Scientist: The target is the bacterial small ribosomal subunit protein bS6: MRKYELMLILNPELGDAGAATLLAEVKTELEAVGTKIDKEDIWGVKDLAYKINNSKTGYYVLFNLSLEKGDFFAVTNHFNLKKDIWRNMFVRLED

The starting nanobody, numbered sequentially: QVQLQESGGGLVQAGGSLRLSCAASGTTSIIEYMGWYRQAPGKERELVAGIWYDGNTLYADSVKGRFTISRDNAKNTVYLQMNSLKPEDTAVYYCAVSIESEYEKGVYVRYWGQGTQVTVSS

Here is the predicted structure of the unmutated complex.
Amino acid sequence: MRKYELMLILNPELGDAGAATLLAEVKTELEAVGTKIDKEDIWGVKDLAYKINNSKTGYYVLFNLSLEKGDFFAVTNHFNLKKDIWRNMFVRLED
Amino acid sequence: QVQLQESGGGLVQAGGSLRLSCAASGTTSIIEYMGWYRQAPGKERELVAGIWYDGNTLYADSVKGRFTISRDNAKNTVYLQMNSLKPEDTAVYYCAVSIESEYEKGVYVRYWGQGTQVTVSS
């Protein structure tokens, strides 16, 4: 079972309710490729050192994930196309 | 082989300051993300601060306004300036970096340092 971290920066103008809706879509896509979501850590609106889409803030979410087979290539491509996902970064946690 | 060397830990009185450094070597790839994590006895390792190659940063609420993360891309080095230290900041501090995987497209690999002890006495 491979362990991963996924960092997301979402459009902060979504608010908590809008972010929850988008995160439900994210979780559905992750589960569709066989991902187990081990932890969801919502950090909320945080300051950015540099603007993203002319915003000084972003909505941060951290996931801990497990995947037995496959990879995240297709999911990464899909997330890159979502306008309200400003950043995504999958990190494999290796020992 | 990627290697991380932390320095700058130690013992300091509450209200004091420390500056941690971590130099990454053994790679020619861009280091997309560099971060500081900490683990106190009996607790899970937690993110303290992170910084991306473009300079964007993230801070845990417990350190916001007191800690400043920065990086020197030419030296592959990340810094954590820790001001107004509290006994609650006592932990082993770990440097971590994330570098694009050679084997798994769209994914980064996390590398860890050995840790440096920070002890804040009251």

Structures and binding effects are all computed, not measured, and may be mistaken.

Characterise the effect of D54L/S98V on binding.

Colleague: Unfavourable: predicted binding suffers. In the starting design, our reference, CDR2's Asp54 forms a salt bridge with target Arg87, and CDR3's Ser98 rests against target Val91. Leucine cannot pair with arginine, but the variant has no reliable placement, so either swap could be responsible.

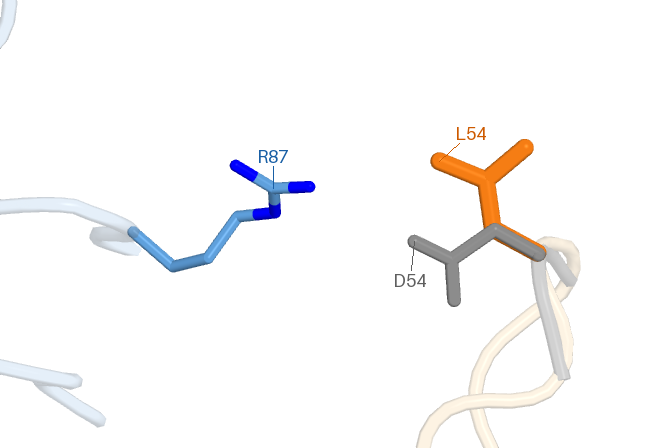
D54L overlaid on the reference pose by Arg87, with the old side chain gray, the new orange and target residues blue. Throughout, dashed lines are the polar contacts of just the one model drawn; the text counts only contacts that most of the models share.

Scientist: How does E100K/Y108F in CDR3 look?

Colleague: Very promising: predicted binding improves greatly, making this the reference. Phe108 keeps tyrosine's packing on target Met89 and Val91 and its backbone hydrogen bonds to Phe90 and Arg92, so the hydroxyl seems dispensable. Position 100 makes no lasting contact with either charge. These contacts don't explain the gain.

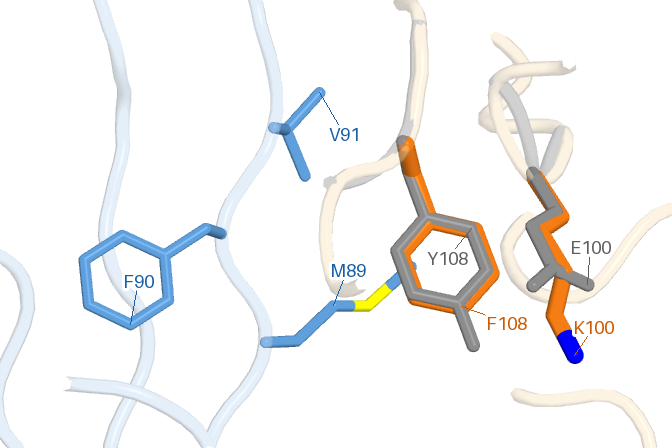
Y108F/E100K with target Met89, Phe90 and Val91.

Scientist: Does L58I/F108Y favour or disfavour binding?

Colleague: It disfavours binding in the prediction. CDR2's Leu58 lies against target Trp43, Lys46 and Tyr60; isoleucine, branching nearer the backbone, misses Lys46. Tyr108 keeps phenylalanine's contacts, while others shift elsewhere. Neither swap can be singled out.

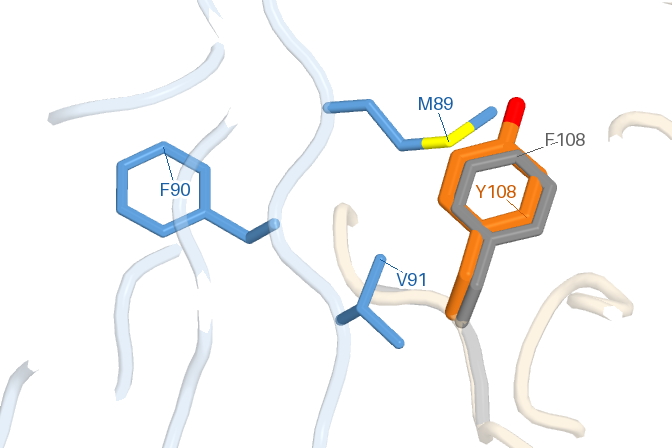
F108Y with target Met89, Phe90 and Val91.

Scientist: What is the effect of G55Y/L58Y?

Colleague: Very unfavourable: modelled binding suffers badly, and the placement becomes uncertain. In the reference, CDR2's Gly55 only grazes target Ala49 and Tyr50. A ring there, or in Leu58's spot against target Trp43, may be too bulky.

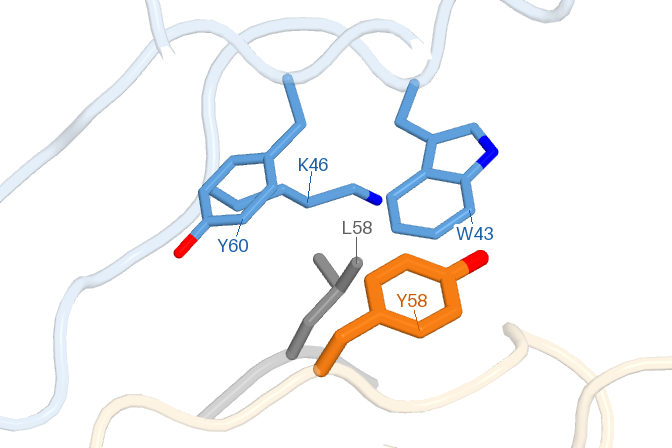
L58Y with target Trp43, Lys46 and Tyr60.

Scientist: How does E32V/L58I look?

Colleague: Very poor; predicted binding deteriorates sharply, with no dependable pose. CDR1's Glu32 packs against target Met89 in the reference, and shorter valine may not reach. Isoleucine again replaces the well-seated Leu58, so the cause is ambiguous.

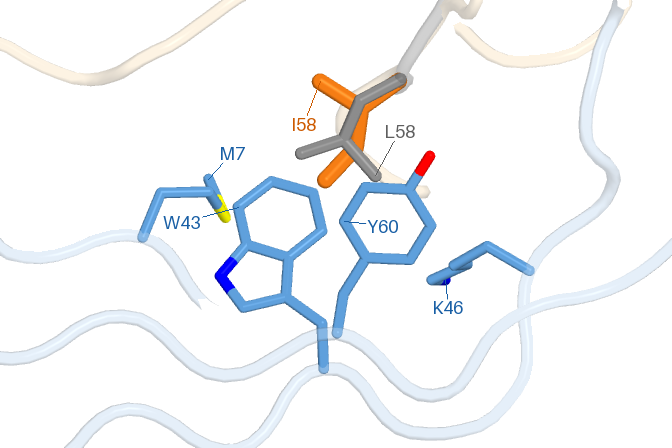
L58I with target Met7, Trp43, Lys46 and Tyr60.

Scientist: Comment on whether V107T/F108W favours binding.

Colleague: It favours predicted binding and becomes the reference. Trp108 keeps the backbone bonds and the packing on target Met89 and Val91, perhaps covering that hydrophobic surface more fully. Thr107 retains valine's contact with target Tyr4 and Phe90 but loses Arg92, and binder Trp52 leaves Met89. The contacts alone don't account for the improvement.

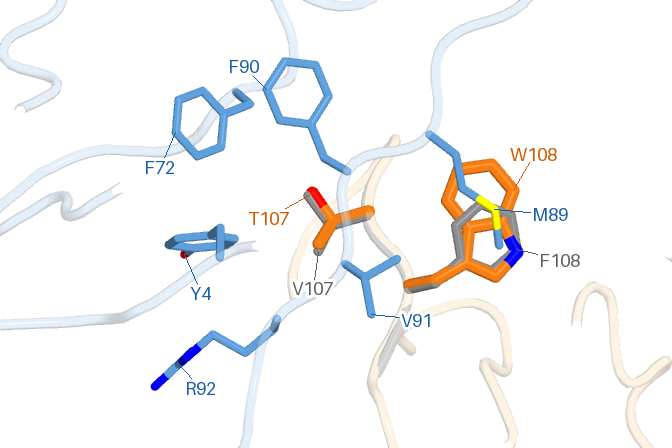
F108W/V107T with target Tyr4, Phe72 and Met89 through Arg92.

Scientist: Characterise N56G/Y59F in CDR2.

Colleague: Strongly unfavourable: computed binding drops steeply. Asn56 hydrogen-bonds to the backbone of target Ala49 and Tyr50 and packs against Tyr50, which glycine merely brushes. Position 59 skims target Trp43 with either ring. Losing the amide is the likelier cause, and new contacts from binder Asp54 and Thr57 apparently don't compensate.

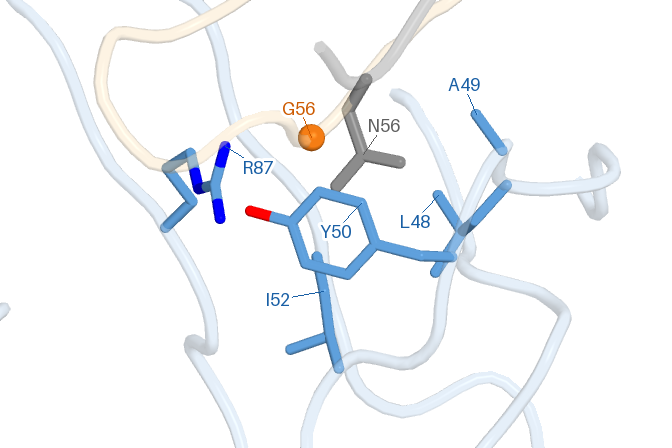
N56G with target Leu48, Ala49, Tyr50, Ile52 and Arg87.

Scientist: How does L58P/S98G look?

Colleague: Very poor; predicted binding falls far, and no trustworthy pose emerges. Proline constrains the backbone and lacks leucine's reach toward target Trp43, Lys46 and Tyr60. Glycine removes the side chain touching target Val91. Either could matter.

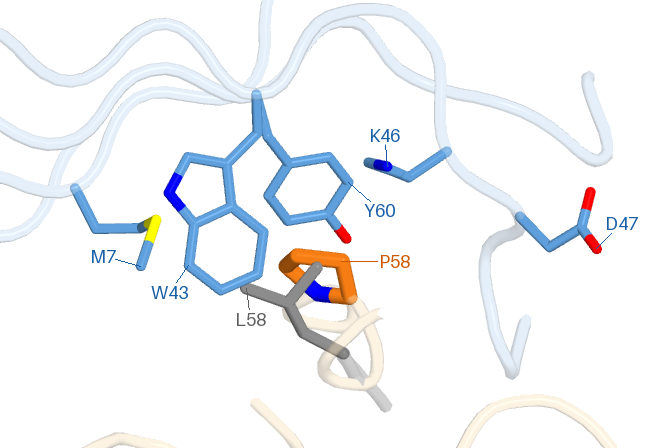
L58P with target Met7, Trp43, Lys46, Asp47 and Tyr60.

Scientist: Does N56E/T57D favour or disfavour binding?

Colleague: It heavily disfavours modelled binding, leaving the placement unresolved. Glutamate cannot donate hydrogen bonds to the target backbone as Asn56 can. Thr57 sits loosely by target Asp47, Ala49 and Tyr60, where aspartate might be repelled by Asp47.

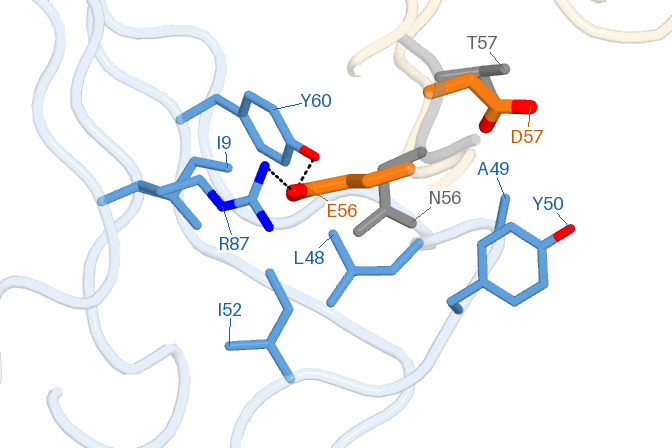
N56E/T57D with target Ile9, Leu48, Ala49, Tyr50, Ile52, Tyr60 and Arg87.

Scientist: What is the effect of R110K in CDR3?

Colleague: Very unfavourable: predicted binding suffers greatly. Lysine keeps arginine's salt bridge with target Glu5, packing on Val91 and Leu93, and backbone bonding to Arg92, although binder Ser98 loses Val91. That hardly explains so large a drop; arginine's broad, flat tip may fit better.

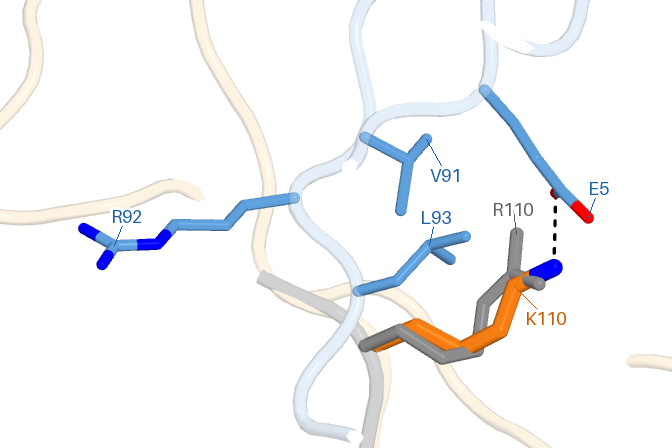
R110K with target Glu5, Val91, Arg92 and Leu93.

Scientist: How does W52K/G106I look?

Colleague: Very poor; computed binding deteriorates severely, without a credible pose. CDR2's Trp52 packs on target Met7, a hydrophobic partner ill suited to a charge. CDR3's Gly106 lightly touches target Phe73, Thr76 and Phe90, where isoleucine may lack room.

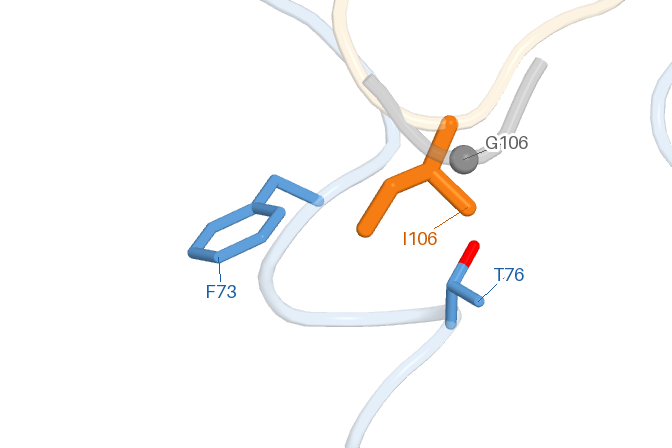
G106I with target Phe73 and Thr76.

Scientist: Comment on whether Y33W in CDR1 favours binding.

Colleague: It strongly favours predicted binding and becomes the reference. Tyr33 only grazes target Met89, whereas tryptophan packs against both Met7 and Met89. Binder Trp52 also gains packing on target Ile9 and Arg87 and a hydrogen bond to Tyr60. The larger ring seems to fill a gap and help seat its neighbour.

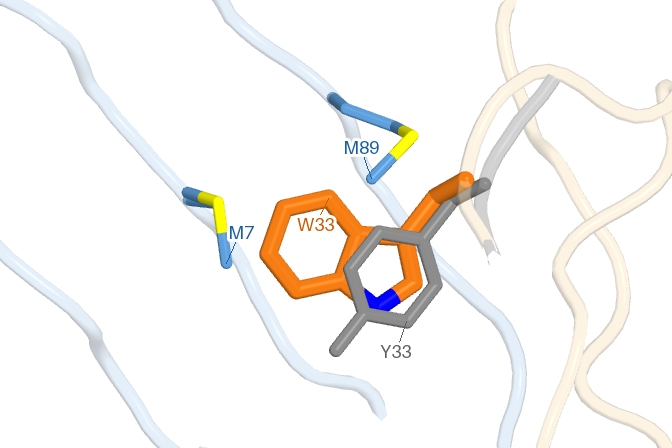
Y33W with target Met7 and Met89.

Scientist: Characterise W52F/E104D.

Colleague: Unfavourable: modelled binding suffers. Phe52 keeps the packing on target Met7, Ile9, Arg87 and Met89, but lacks the ring NH to bond with Tyr60. CDR3's Glu104 forms salt bridges with target Arg2 and Arg92 and hydrogen-bonds to Tyr4. Shorter aspartate loses Arg2 and puts its charge near target Asp71. Both swaps may contribute.

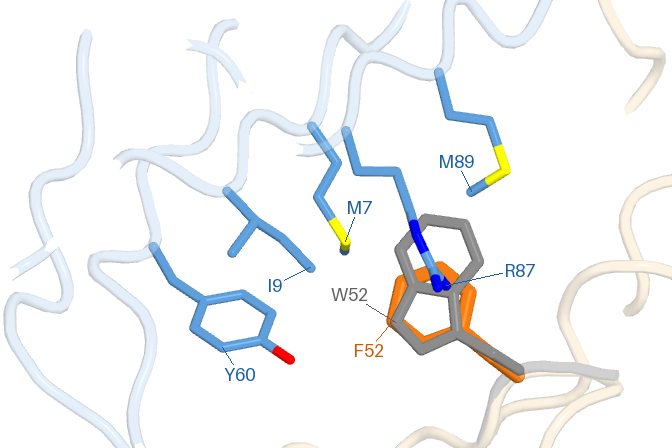
W52F with target Met7, Ile9, Tyr60, Arg87 and Met89.

Scientist: How does W52V/D54Q look?

Colleague: Very poor; predicted binding falls sharply. Little Val52 holds none of tryptophan's contacts steadily. Neutral Gln54 gives up the salt bridge to target Arg87 and just brushes Tyr50. Salt bridges from binder Lys64 to target Asp47 and binder Glu104 to target Arg2 also vanish, suggesting wider loosening.

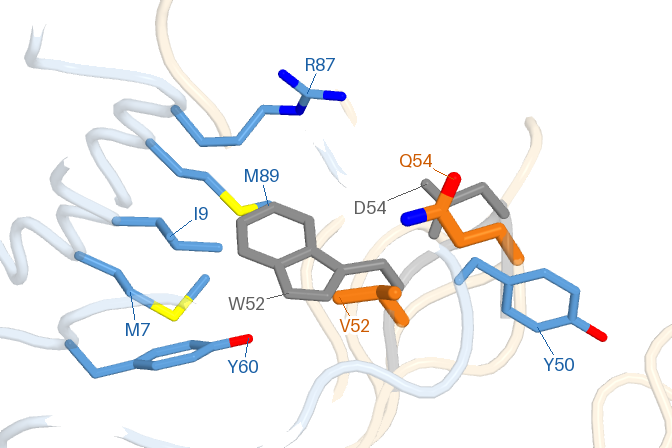
W52V/D54Q with target Met7, Ile9, Tyr50, Tyr60, Arg87 and Met89.

Scientist: Does L58D/E104I favour or disfavour binding?

Colleague: It greatly disfavours computed binding. Asp58 hydrogen-bonds to target Tyr60 but abandons Trp43 and Lys46, while binder Trp52 loses its own bond to Tyr60. Ile104 packs against target Asp71 and Arg92, without glutamate's salt bridges or hydrogen bond. Each site seems to get the chemistry that suits the other.

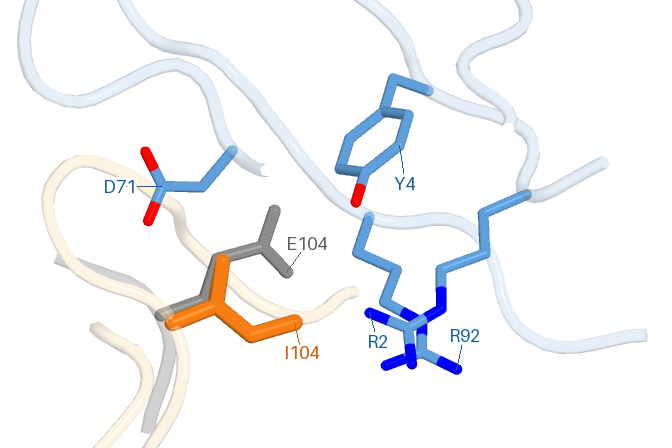
E104I with target Arg2, Tyr4, Asp71 and Arg92.

Scientist: What is the effect of D54T/Y59F?

Colleague: Unfavourable: predicted binding suffers. Thr54 trades the salt bridge with target Arg87 for a glancing touch on Tyr50. Phe59, like tyrosine, only skims target Trp43 and Lys46, so the lost charge is the likelier explanation.

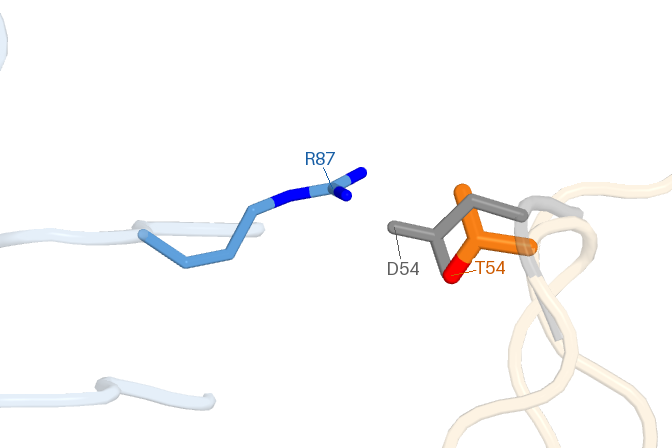
D54T with target Arg87.

Scientist: How does K105P in CDR3 look?

Colleague: Unremarkable, with predicted binding about unchanged, so the reference stays. Proline packs against target Phe73 as lysine does, suggesting this contact needs only some hydrocarbon, without a charge.

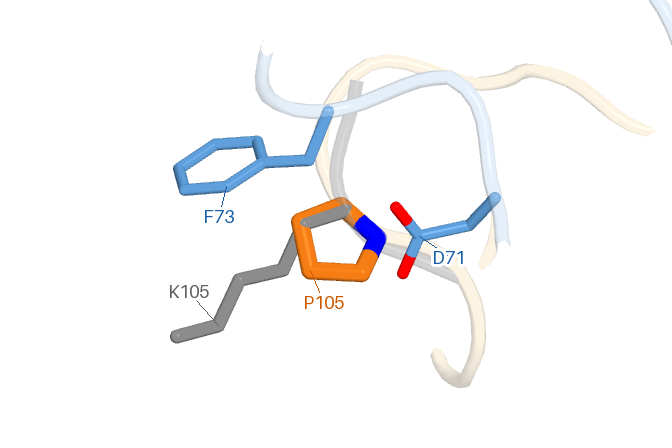
K105P with target Asp71 and Phe73.

Scientist: Which design is best overall?

Colleague: The one carrying Y33W/E100K/V107T/Y108W, predicted to bind far better than the start, with a confidently modelled interface: QVQLQESGGGLVQAGGSLRLSCAASGTTSIIEWMGWYRQAPGKERELVAGIWYDGNTLYADSVKGRFTISRDNAKNTVYLQMNSLKPEDTAVYYCAVSIKSEYEKGTWVRYWGQGTQVTVSS

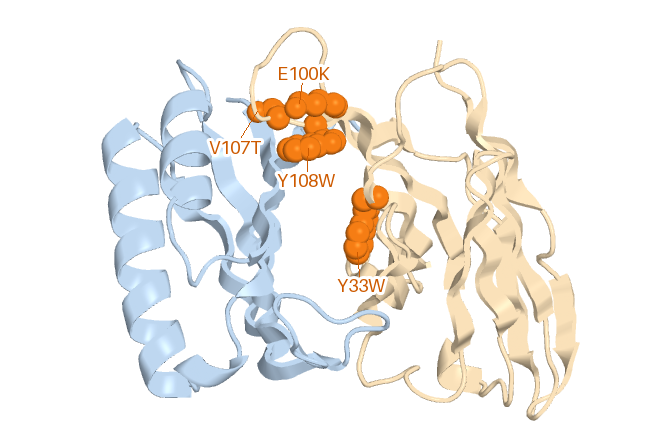
The final complex, with the target pale blue, the binder pale orange and side chains differing from the start as orange spheres.

Scientist: What does this target want from a binder?

Colleague: The predictions favour large aromatics over its Met7, Met89 and Val91: tryptophans at binder positions 33, 52 and 108, with the clearest gain at 33. They favour CDR3 backbone pairing with target Phe90 and Arg92, Leu58 against target Trp43, and Asn56 bonding to the backbone of target Ala49 and Tyr50. Around these sit matched charges: binder Asp54 for target Arg87, Glu104 for Arg2 and Arg92, and Arg110 for Glu5.

Avoid lysine at 110. Variants that shrink Trp52, neutralise Asp54, replace Asn56, Leu58 or Glu104, or enlarge Gly55 or Gly106 are also predicted to bind worse, though those swaps come in pairs, so individual blame is uncertain. Position 105 appears to tolerate proline.